Mutating a minibinder against a DUF4157 domain-containing protein

The binder covers a mixed surface on a DUF4157 domain-containing protein from Cyanobacteriota: a short strand with its flanking loops, and several helices bearing both hydrophobic and charged side chains. An extended loop near the start of the 86-residue minibinder runs along the strand, while the binder's first two helices lie against the neighbouring surface.

Target sequence: MPLVRSLRQAGYTVLFAKPPVQGAYGATNARKKMVWLAPITVELGIARQALIHEAVHAAQGCPKGKLTTIGWSYGLLPVVEREMKGVLYRNYPHAKHDVEREAFMMQGHPKAFELIAAALKQRCR

Starting binder: NKINVKDGESPMLLSEVLAMVFDSVTDSLKNPDDAALRRRMKGVIKLLRENPTEEGRAFRERLAAAFERYGTTEEARKLLAELRAV

Predicted structure:
């Protein structure tokens, strides 16, 4: 899968295994340059979306291991925006909402692979 | 319960997974592929059994409604019964 190759070229180890964080089904650790994707995501039929989500965080964590926004601008339909805000509000402190919004936005973006690969190449040198 | 996210870490939690799963399953109901639906629902049942929480129960109800609305095959009806038994 080309996104996995882009992550590895950016210095990430990609593991198809349960993340070490309890209750997580995918994870990025930008300081350790690690991405996990739990095998159940393949069974559930969501592996592509989950990988996109984690790859955005991988790019956001370059170069220094702190997640910072990439700065993409992409309009979402109001109903999609409302659902996303609900997920963010339930799960993340307010300070992390911008970085998480970018990840959710890219899950449905038609050029997600290209944009993430470019961000990885530009930021993870 | 919110998880403290350390800087540089980004765990993907149940609510995010459930949102993705809902879209995946409803696509399989609207564009019937019974083999794919069965595979996905085996994962869903496993996921719900691992998460016997209010969030998991609410998702089960939401997904059951999608089966009632969009499900047209005998396999979908059987899987709805299995979902409700969780």
């Amino acid at each position: 899968m080309p996104l996995v190759r882009s992550l590895r070229q950016a210095g990430y180890t990609v593991l198809f295994a349960k993340p070490p964080v309890q209750g997580a089904y995918g994870a990025t650790n930008a300081r350790k340059k690690m991405v996990w994707l739990a095998p159940i995501t393949v069974e559930l039929g969501i592996a592509r979306q989950a990988l996109i989500h984690e790859a955005v965080h991988a790019a956001q964590g370059c170069p220094k291991g702190k997640l910072t926004t990439i700065g993409w601008s992409y309009g979402l339909l109001p109903v999609v925006e409302r659902e996303m805000k609900g997920v963010l509000y339930r799960n993340y402190p307010h300070a992390k909402h911008d970085v998480e919004r970018e990840a959710f936005m890219m899950q449905g973006h038609p050029k997600a692979f290209e944009l993430i690969a470019a961000a990885l190449k530009q930021r993870c040198r | 319960n919110k998880i403290n996210v350390k800087d540089g870490e980004s765990p993907m939690l149940l609510s995010e997974v459930l949102a993705m799963v809902f879209d995946s399953v409803t696509d399989s109901l609207k564009n019937p592929d019974d083999a794919a639906l069965r595979r996905r629902m085996k994962g869903v049942i496993k996921l719900l059994r691992e998460n016997p929480t209010e969030e998991g129960r609410a998702f089960r109800e939401r997904l059951a409604a999608a089966f009632e609305r969009y499900g047209t095959t005998e396999e979908a009806r059987k899987l709805l019964a299995e979902l409700r038994a969780v």

Nothing here is measured in a lab, and every structure and outcome comes from computational prediction. Each candidate is built on, and compared with, the best design so far, called the reference. Mutations are always in the binder.

1. Introduce D7T and what you get is a large decline in predicted binding. In the reference, loop residue Asp7 rests against target Lys66 and hydrogen bonds to target Arg31 through its backbone. The candidate cannot be placed reliably, so its contacts are unknown. Threonine may suit this basic neighbourhood poorly because it lacks the negative charge, or its branched shape may disturb the loop. Asp7 stays.

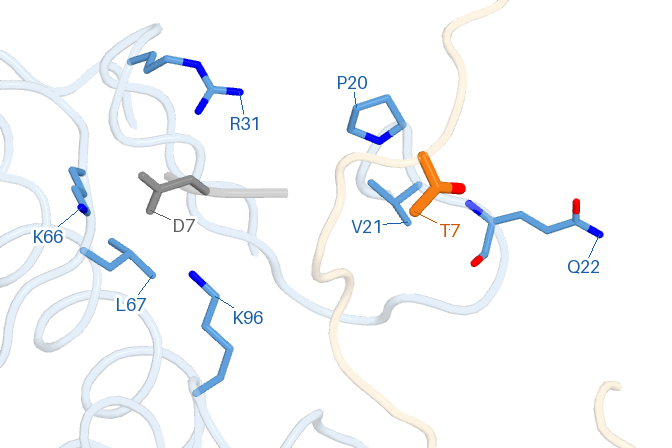
D7T overlaid on the reference pose near target Arg31, Lys66 and Lys96, with the old side chain gray, the new one orange and target residues blue. These views use one predicted model apiece and draw its polar contacts as dashes; the text counts only contacts that most of the models share.

2. Versus the reference, the candidate with L14V, E16R and L47T is predicted to bind far worse. Binder Leu14 and Leu47 normally flank target Tyr25, with Leu47 also reaching Ile40 and Leu44. Glu16, in the first helix, hydrogen bonds to target His53 and Tyr92. Shortening both leucines could uncover the tyrosine, and arginine could crowd its site, but no dependable pose emerges and the blame cannot be divided. All three are discarded.

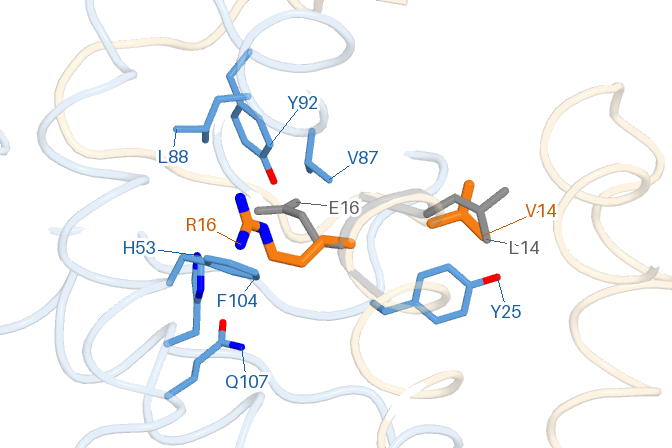
E16R and L14V, with target Tyr25, His53, Tyr92 and Phe104.

3. The I3V variant is expected to bind about as tightly as the reference. Binder Ile3, in the opening loop, only grazes target Gln22, and valine keeps no lasting contact. A carbon lost at the fringe seems to cost little, and the reference stands.

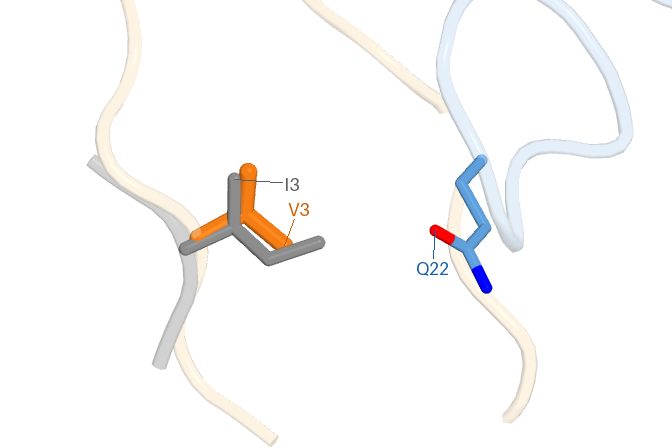
I3V beside target Gln22.

4. M20N, V21W and N51L together are modelled as far weaker than the reference. In the first helix, Met20 lies across target Ile46, Gln49, Ala50 and His53, and Val21 meets Leu44 and Ile46. Binder Asn51, in a loop, hydrogen bonds to target Tyr25. The candidate has no trustworthy pose. A polar group on a largely hydrophobic patch, an oversized ring and a lost hydrogen bond are all plausible causes, and none of the mutations is kept.

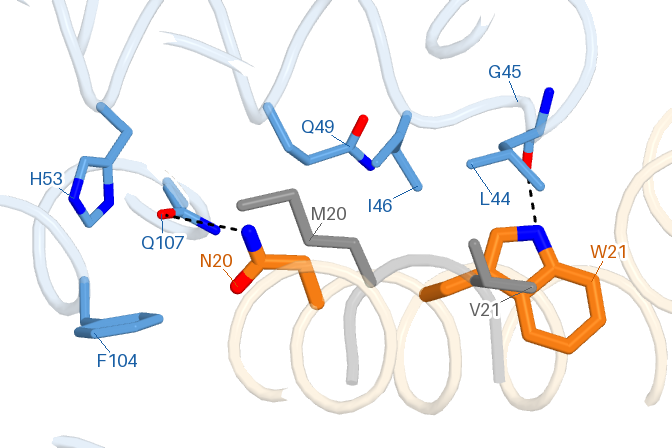
M20N and V21W, with target Leu44, Ile46, Gln49 and His53.

5. For M12V, the prediction is severely impaired binding. Loop residue Met12 pairs its backbone with target Tyr25 and Gly26 and nestles against Gly26, Ala50, His53 and Glu54. Valine preserves the pairing and most of those neighbours but loses Ala50. A new salt bridge from binder Asp7 to target Arg31 does not compensate. The site probably needs methionine's long, flexible reach, and Met12 remains.

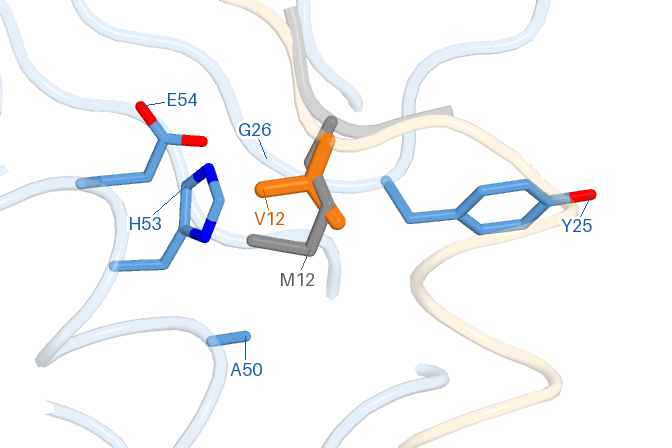
M12V among target Tyr25, Gly26, Ala50, His53 and Glu54.

6. Introducing L13A brings a steep drop in predicted binding. Binder Leu13, just before the first helix, leans on target Ala24, and with alanine the binder finds no convincing placement. That one modest contact hardly explains so large an effect, though leucine's bulk might also help shape the loop. The mutation is dropped.

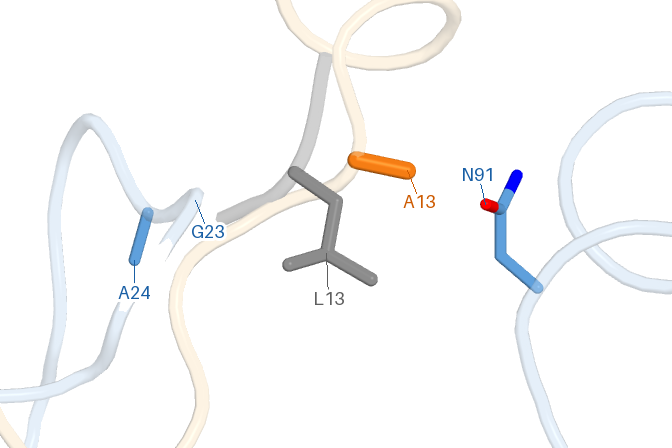
L13A overlaid on the reference pose, near target Gly23, Ala24 and Asn91.

7. Against the reference, V5Q with L14I and V21W is computed to bind much worse. Binder Val5 only brushes target Lys96, whereas Leu14 covers Tyr25 and Val21 sits against Leu44 and Ile46. The new arrangement is too uncertain to read. Tryptophan at 21 and a side chain branched next to the backbone at 14 have each appeared in an earlier poor candidate, but neither is tested alone. The reference is unchanged.

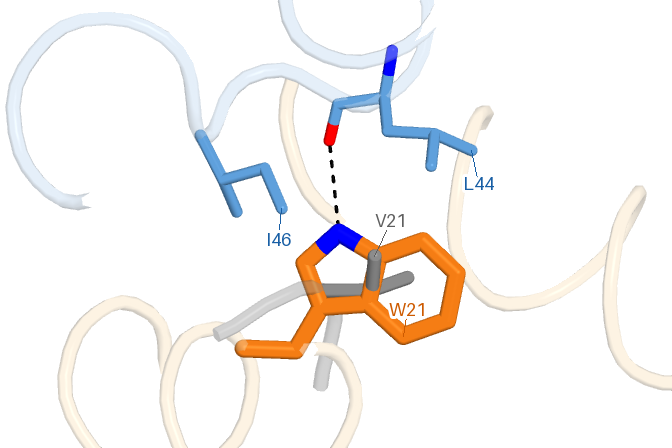
V21W beside target Leu44 and Ile46.

8. The L13V variant is predicted to hold the target about as well as the reference. Where binder Leu13 touches target Ala24, valine touches Asn91. Given the alanine result, this position seems to need some hydrophobic bulk more than one particular partner. With nothing gained, leucine stays.

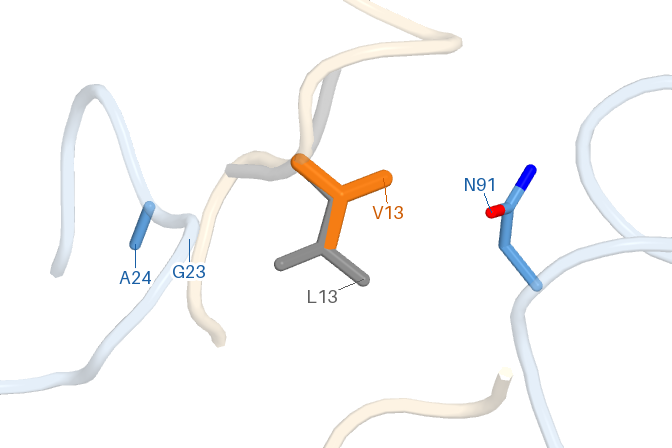
L13V with target Gly23, Ala24 and Asn91.

9. E16V comes out stronger than the reference in the prediction. Binder Glu16 hydrogen bonds to target His53 and Tyr92, but it also holds a negative charge close to Glu100. Valine gives up those bonds and keeps the packing against Tyr92 and Phe104, so relief of repulsion and a better match to the aromatic rings are likely explanations. The binder loop also resettles: Lys6, Asp7 and Leu13 gain backbone hydrogen bonds to target Lys96, Leu67 and Tyr92 respectively, while Ser10 loses its bonds to Thr28 and His57. This candidate becomes the reference.

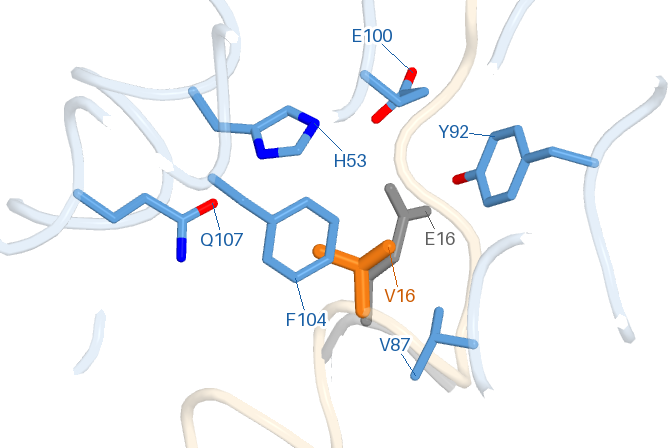
E16V among target His53, Tyr92, Glu100 and Phe104.

10. With R39T, modelled binding is essentially unaltered. Arginine and threonine at this spot in the second helix both just skim target Glu43, suggesting that the positive charge does little. Binder Lys2 gains a hydrogen bond to the backbone of target Tyr89 without evident benefit, and the mutation is not adopted.

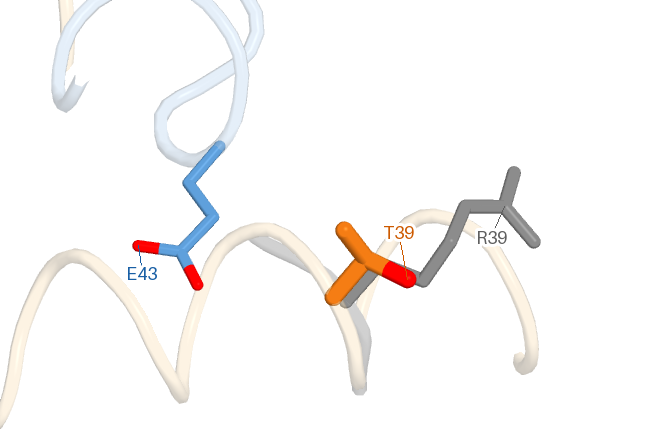
R39T near target Glu43.

11. Make M12A and predicted binding falls sharply. Alanine retains the backbone pairing with target Tyr25 and Gly26, but loses methionine's packing against Tyr25, Ala50 and His53. As with valine, the backbone bonds apparently cannot make up for an underfilled site. The reference keeps Met12.

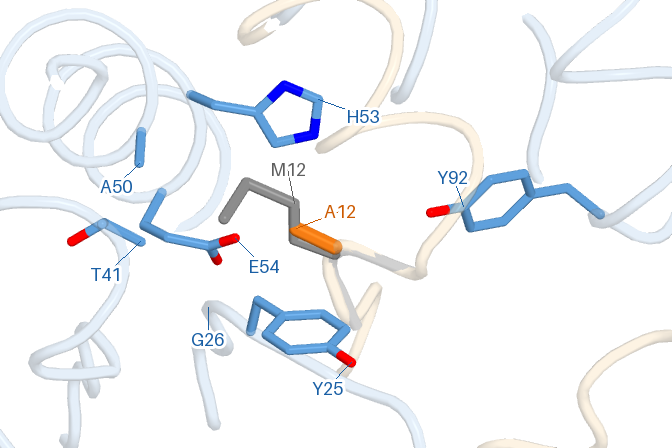
M12A with target Tyr25, Gly26, Ala50 and His53.

12. Compared with the reference, N1S is expected to bind equally well. Binder Asn1 scarcely reaches target Arg90, and serine has no consistent partner. The tip of the chain appears to contribute little, and it is left as it is.

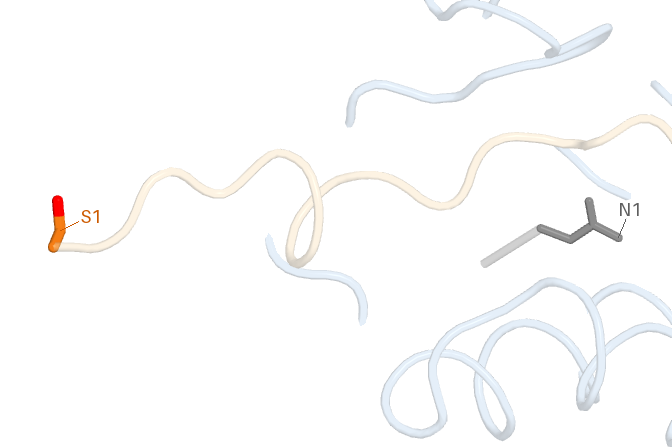
N1S with the earlier binder overlaid on the new pose, and no target residue near enough to draw.

13. The variant carrying V16L, A19L and V21A is predicted to bind more tightly than the reference. All three lie in the first helix. Leu16 adds target Val87 to the Tyr92 and Phe104 that valine already covers. Ala19 hardly reaches target Glu83, whereas Leu19 settles against Glu83, Met84 and Phe104. Ala21 largely withdraws from target Leu44 and Ile46, and binder Met20 loses Ala50 and His53. New hydrogen bonds join binder Leu14 and Ser24 to the backbone of target Gly23 and Leu44 respectively. Fuller hydrophobic cover around Phe104 may explain the gain, although no mutation can be credited alone. All three pass into the new reference.

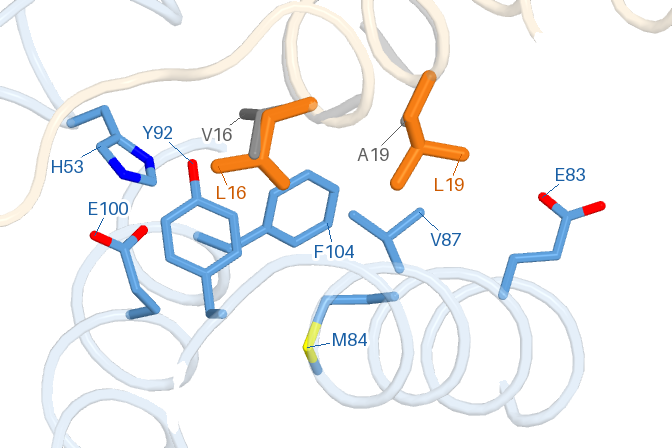
V16L and A19L, with target Glu83, Met84, Val87, Tyr92 and Phe104.

14. L13D is computed to be weaker than the reference. Binder Leu13 now lies against target Asn91 and Tyr92. Aspartate hydrogen bonds to both and keeps the backbone bond to Tyr92, but packing against Asn91 is lost at both 13 and 15. The new bonds probably fail to repay the cost of taking a charged group out of water. Leucine is retained.

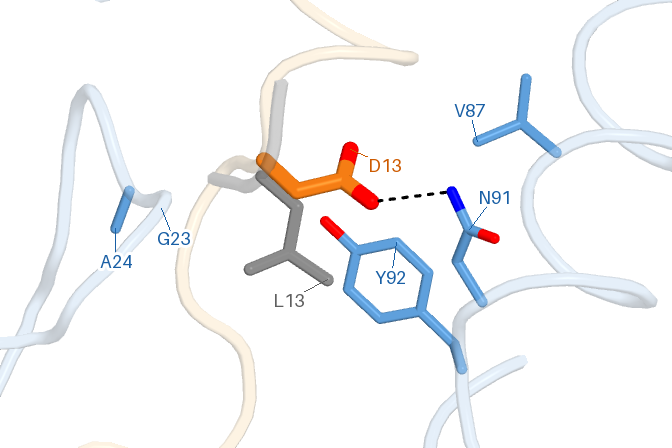
L13D near target Val87, Asn91 and Tyr92.

15. For E9Q, L16Q and R40H combined, the prediction is impaired binding. In the loop, Gln9 still touches target Asn29 but loses Glu9's hydrogen bonds to Asn29 and Lys96. Gln16 bonds to target His53 and Tyr92, as the original glutamate did, while giving up Val87 and Phe104. In the second helix, His40 keeps arginine's contacts with target Glu43, Leu44 and Gly45. Binder Lys6 and Asp7 also lose backbone bonds. Less hydrophobic cover at 16 fits the earlier results, but the loop changes could matter too. The reference holds.

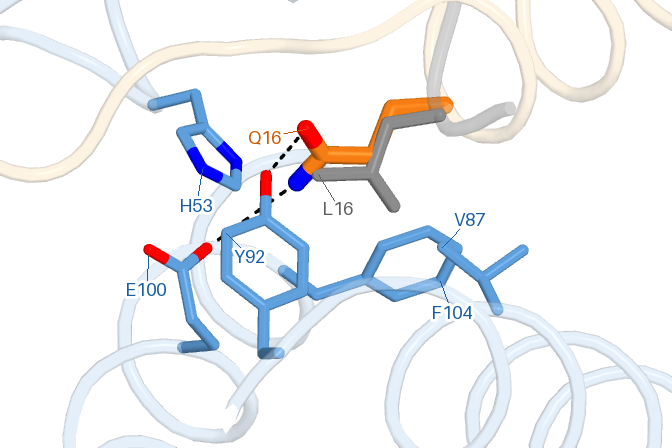
L16Q among target His53, Val87, Tyr92 and Phe104.

16. Introduce E50D and there is no real shift in predicted binding. Binder Glu50, in the second helix, makes only glancing contact with target Tyr25, and the shorter aspartate has no stable contact at all. Little seems to be at stake here, and Glu50 stays.

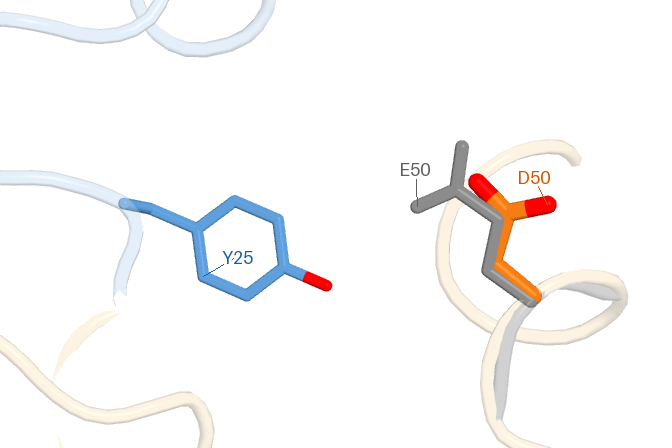
E50D beside target Tyr25.

17. Versus the reference, D7E with S15E and G43Y is predicted to bind about equally well. Glu7 keeps both the charge and aspartate's contacts with target Lys66, Leu67 and Lys96. Glu15 retains serine's hydrogen bond to target Asn91, adding Val87 and a salt bridge to Arg90. In the second helix, Tyr43 lies on target Ile40, Glu43 and Leu44, which glycine hardly reaches. These gains may be offset by losses, including the bond from binder Leu14 to target Gly23 and the packing of Leu16 on Tyr92. None of the three is carried forward.

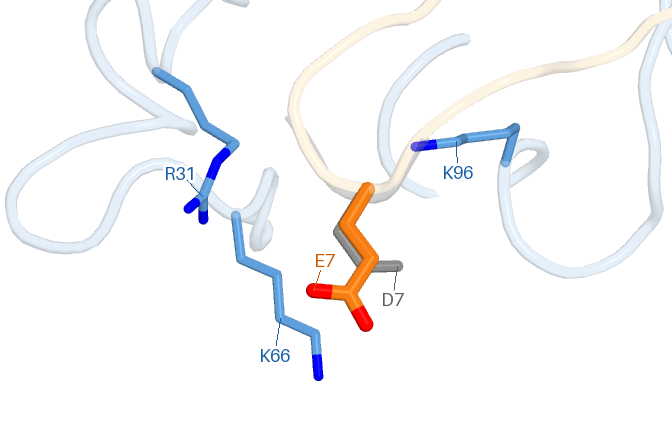
D7E with target Arg31, Lys66 and Lys96.

18. The variant with E9L, M12W and S24F is expected to bind far less tightly than the reference, and it yields no reliable pose. Leucine cannot make the side-chain hydrogen bond from binder Glu9 to target Asn29, nor phenylalanine the one from Ser24 to the backbone of target Leu44. Tryptophan may be too bulky for Met12's site beside target Ala50 and His53. The effects cannot be separated, and all three mutations are set aside.

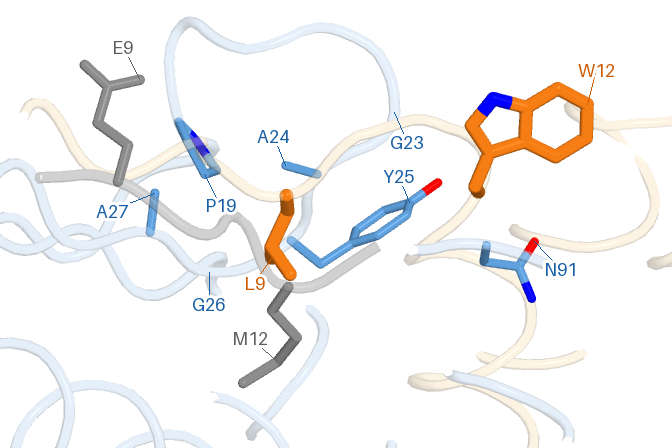
M12W and E9L overlaid on the reference pose, near target Tyr25, Gly26 and Ala27.

The best design overall is candidate 13, which differs from the start by E16L, A19L and V21A. Its interface is modelled with confidence, and it is predicted to bind far better than the starting binder.

Final binder: NKINVKDGESPMLLSLVLLMAFDSVTDSLKNPDDAALRRRMKGVIKLLRENPTEEGRAFRERLAAAFERYGTTEEARKLLAELRAV

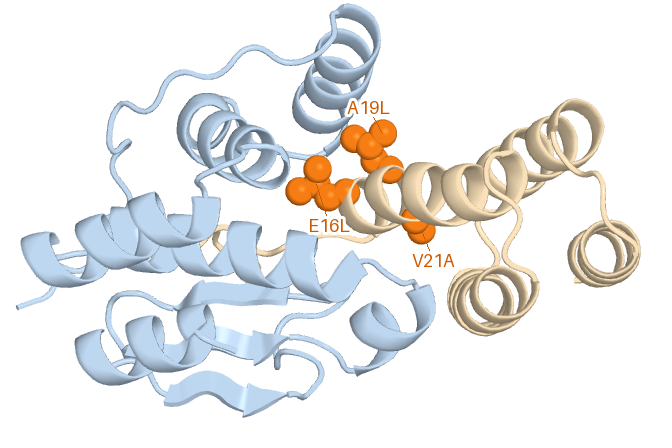
The whole final complex, with the target pale blue, the binder pale orange and the side chains that differ from the start as orange spheres.

For this target, the predictions favor a binder loop that forms backbone hydrogen bonds along Tyr25, Gly26 and Ala30, with methionine at binder position 12 reaching Ala50 and His53. They favor an acidic residue at 7, near target Lys66 and Lys96, and a medium hydrophobic side chain at 13. Position 16 does best when hydrophobic, and the best design uses leucines at 16 and 19 to cover target Met84, Val87, Tyr92 and Phe104, with a small alanine at 21. It also keeps binder Leu14, Val17, Leu47 and Asn51 around target Tyr25, and Met20 against Ile46, although these are never varied singly.

The predictions argue against shortening Met12, threonine at 7, alanine or aspartate at 13, and a negative charge at 16 beside target Glu100. Evidence against tryptophan at 12 or 21 and against arginine or glutamine at 16 comes only from combined mutations. Fringe positions 1, 3, 39 and 50 tolerate the changes tried but show no gain. Overall, the predictions favor well-fitted hydrophobic side chains at the centre of this interface over extra polar bonds there.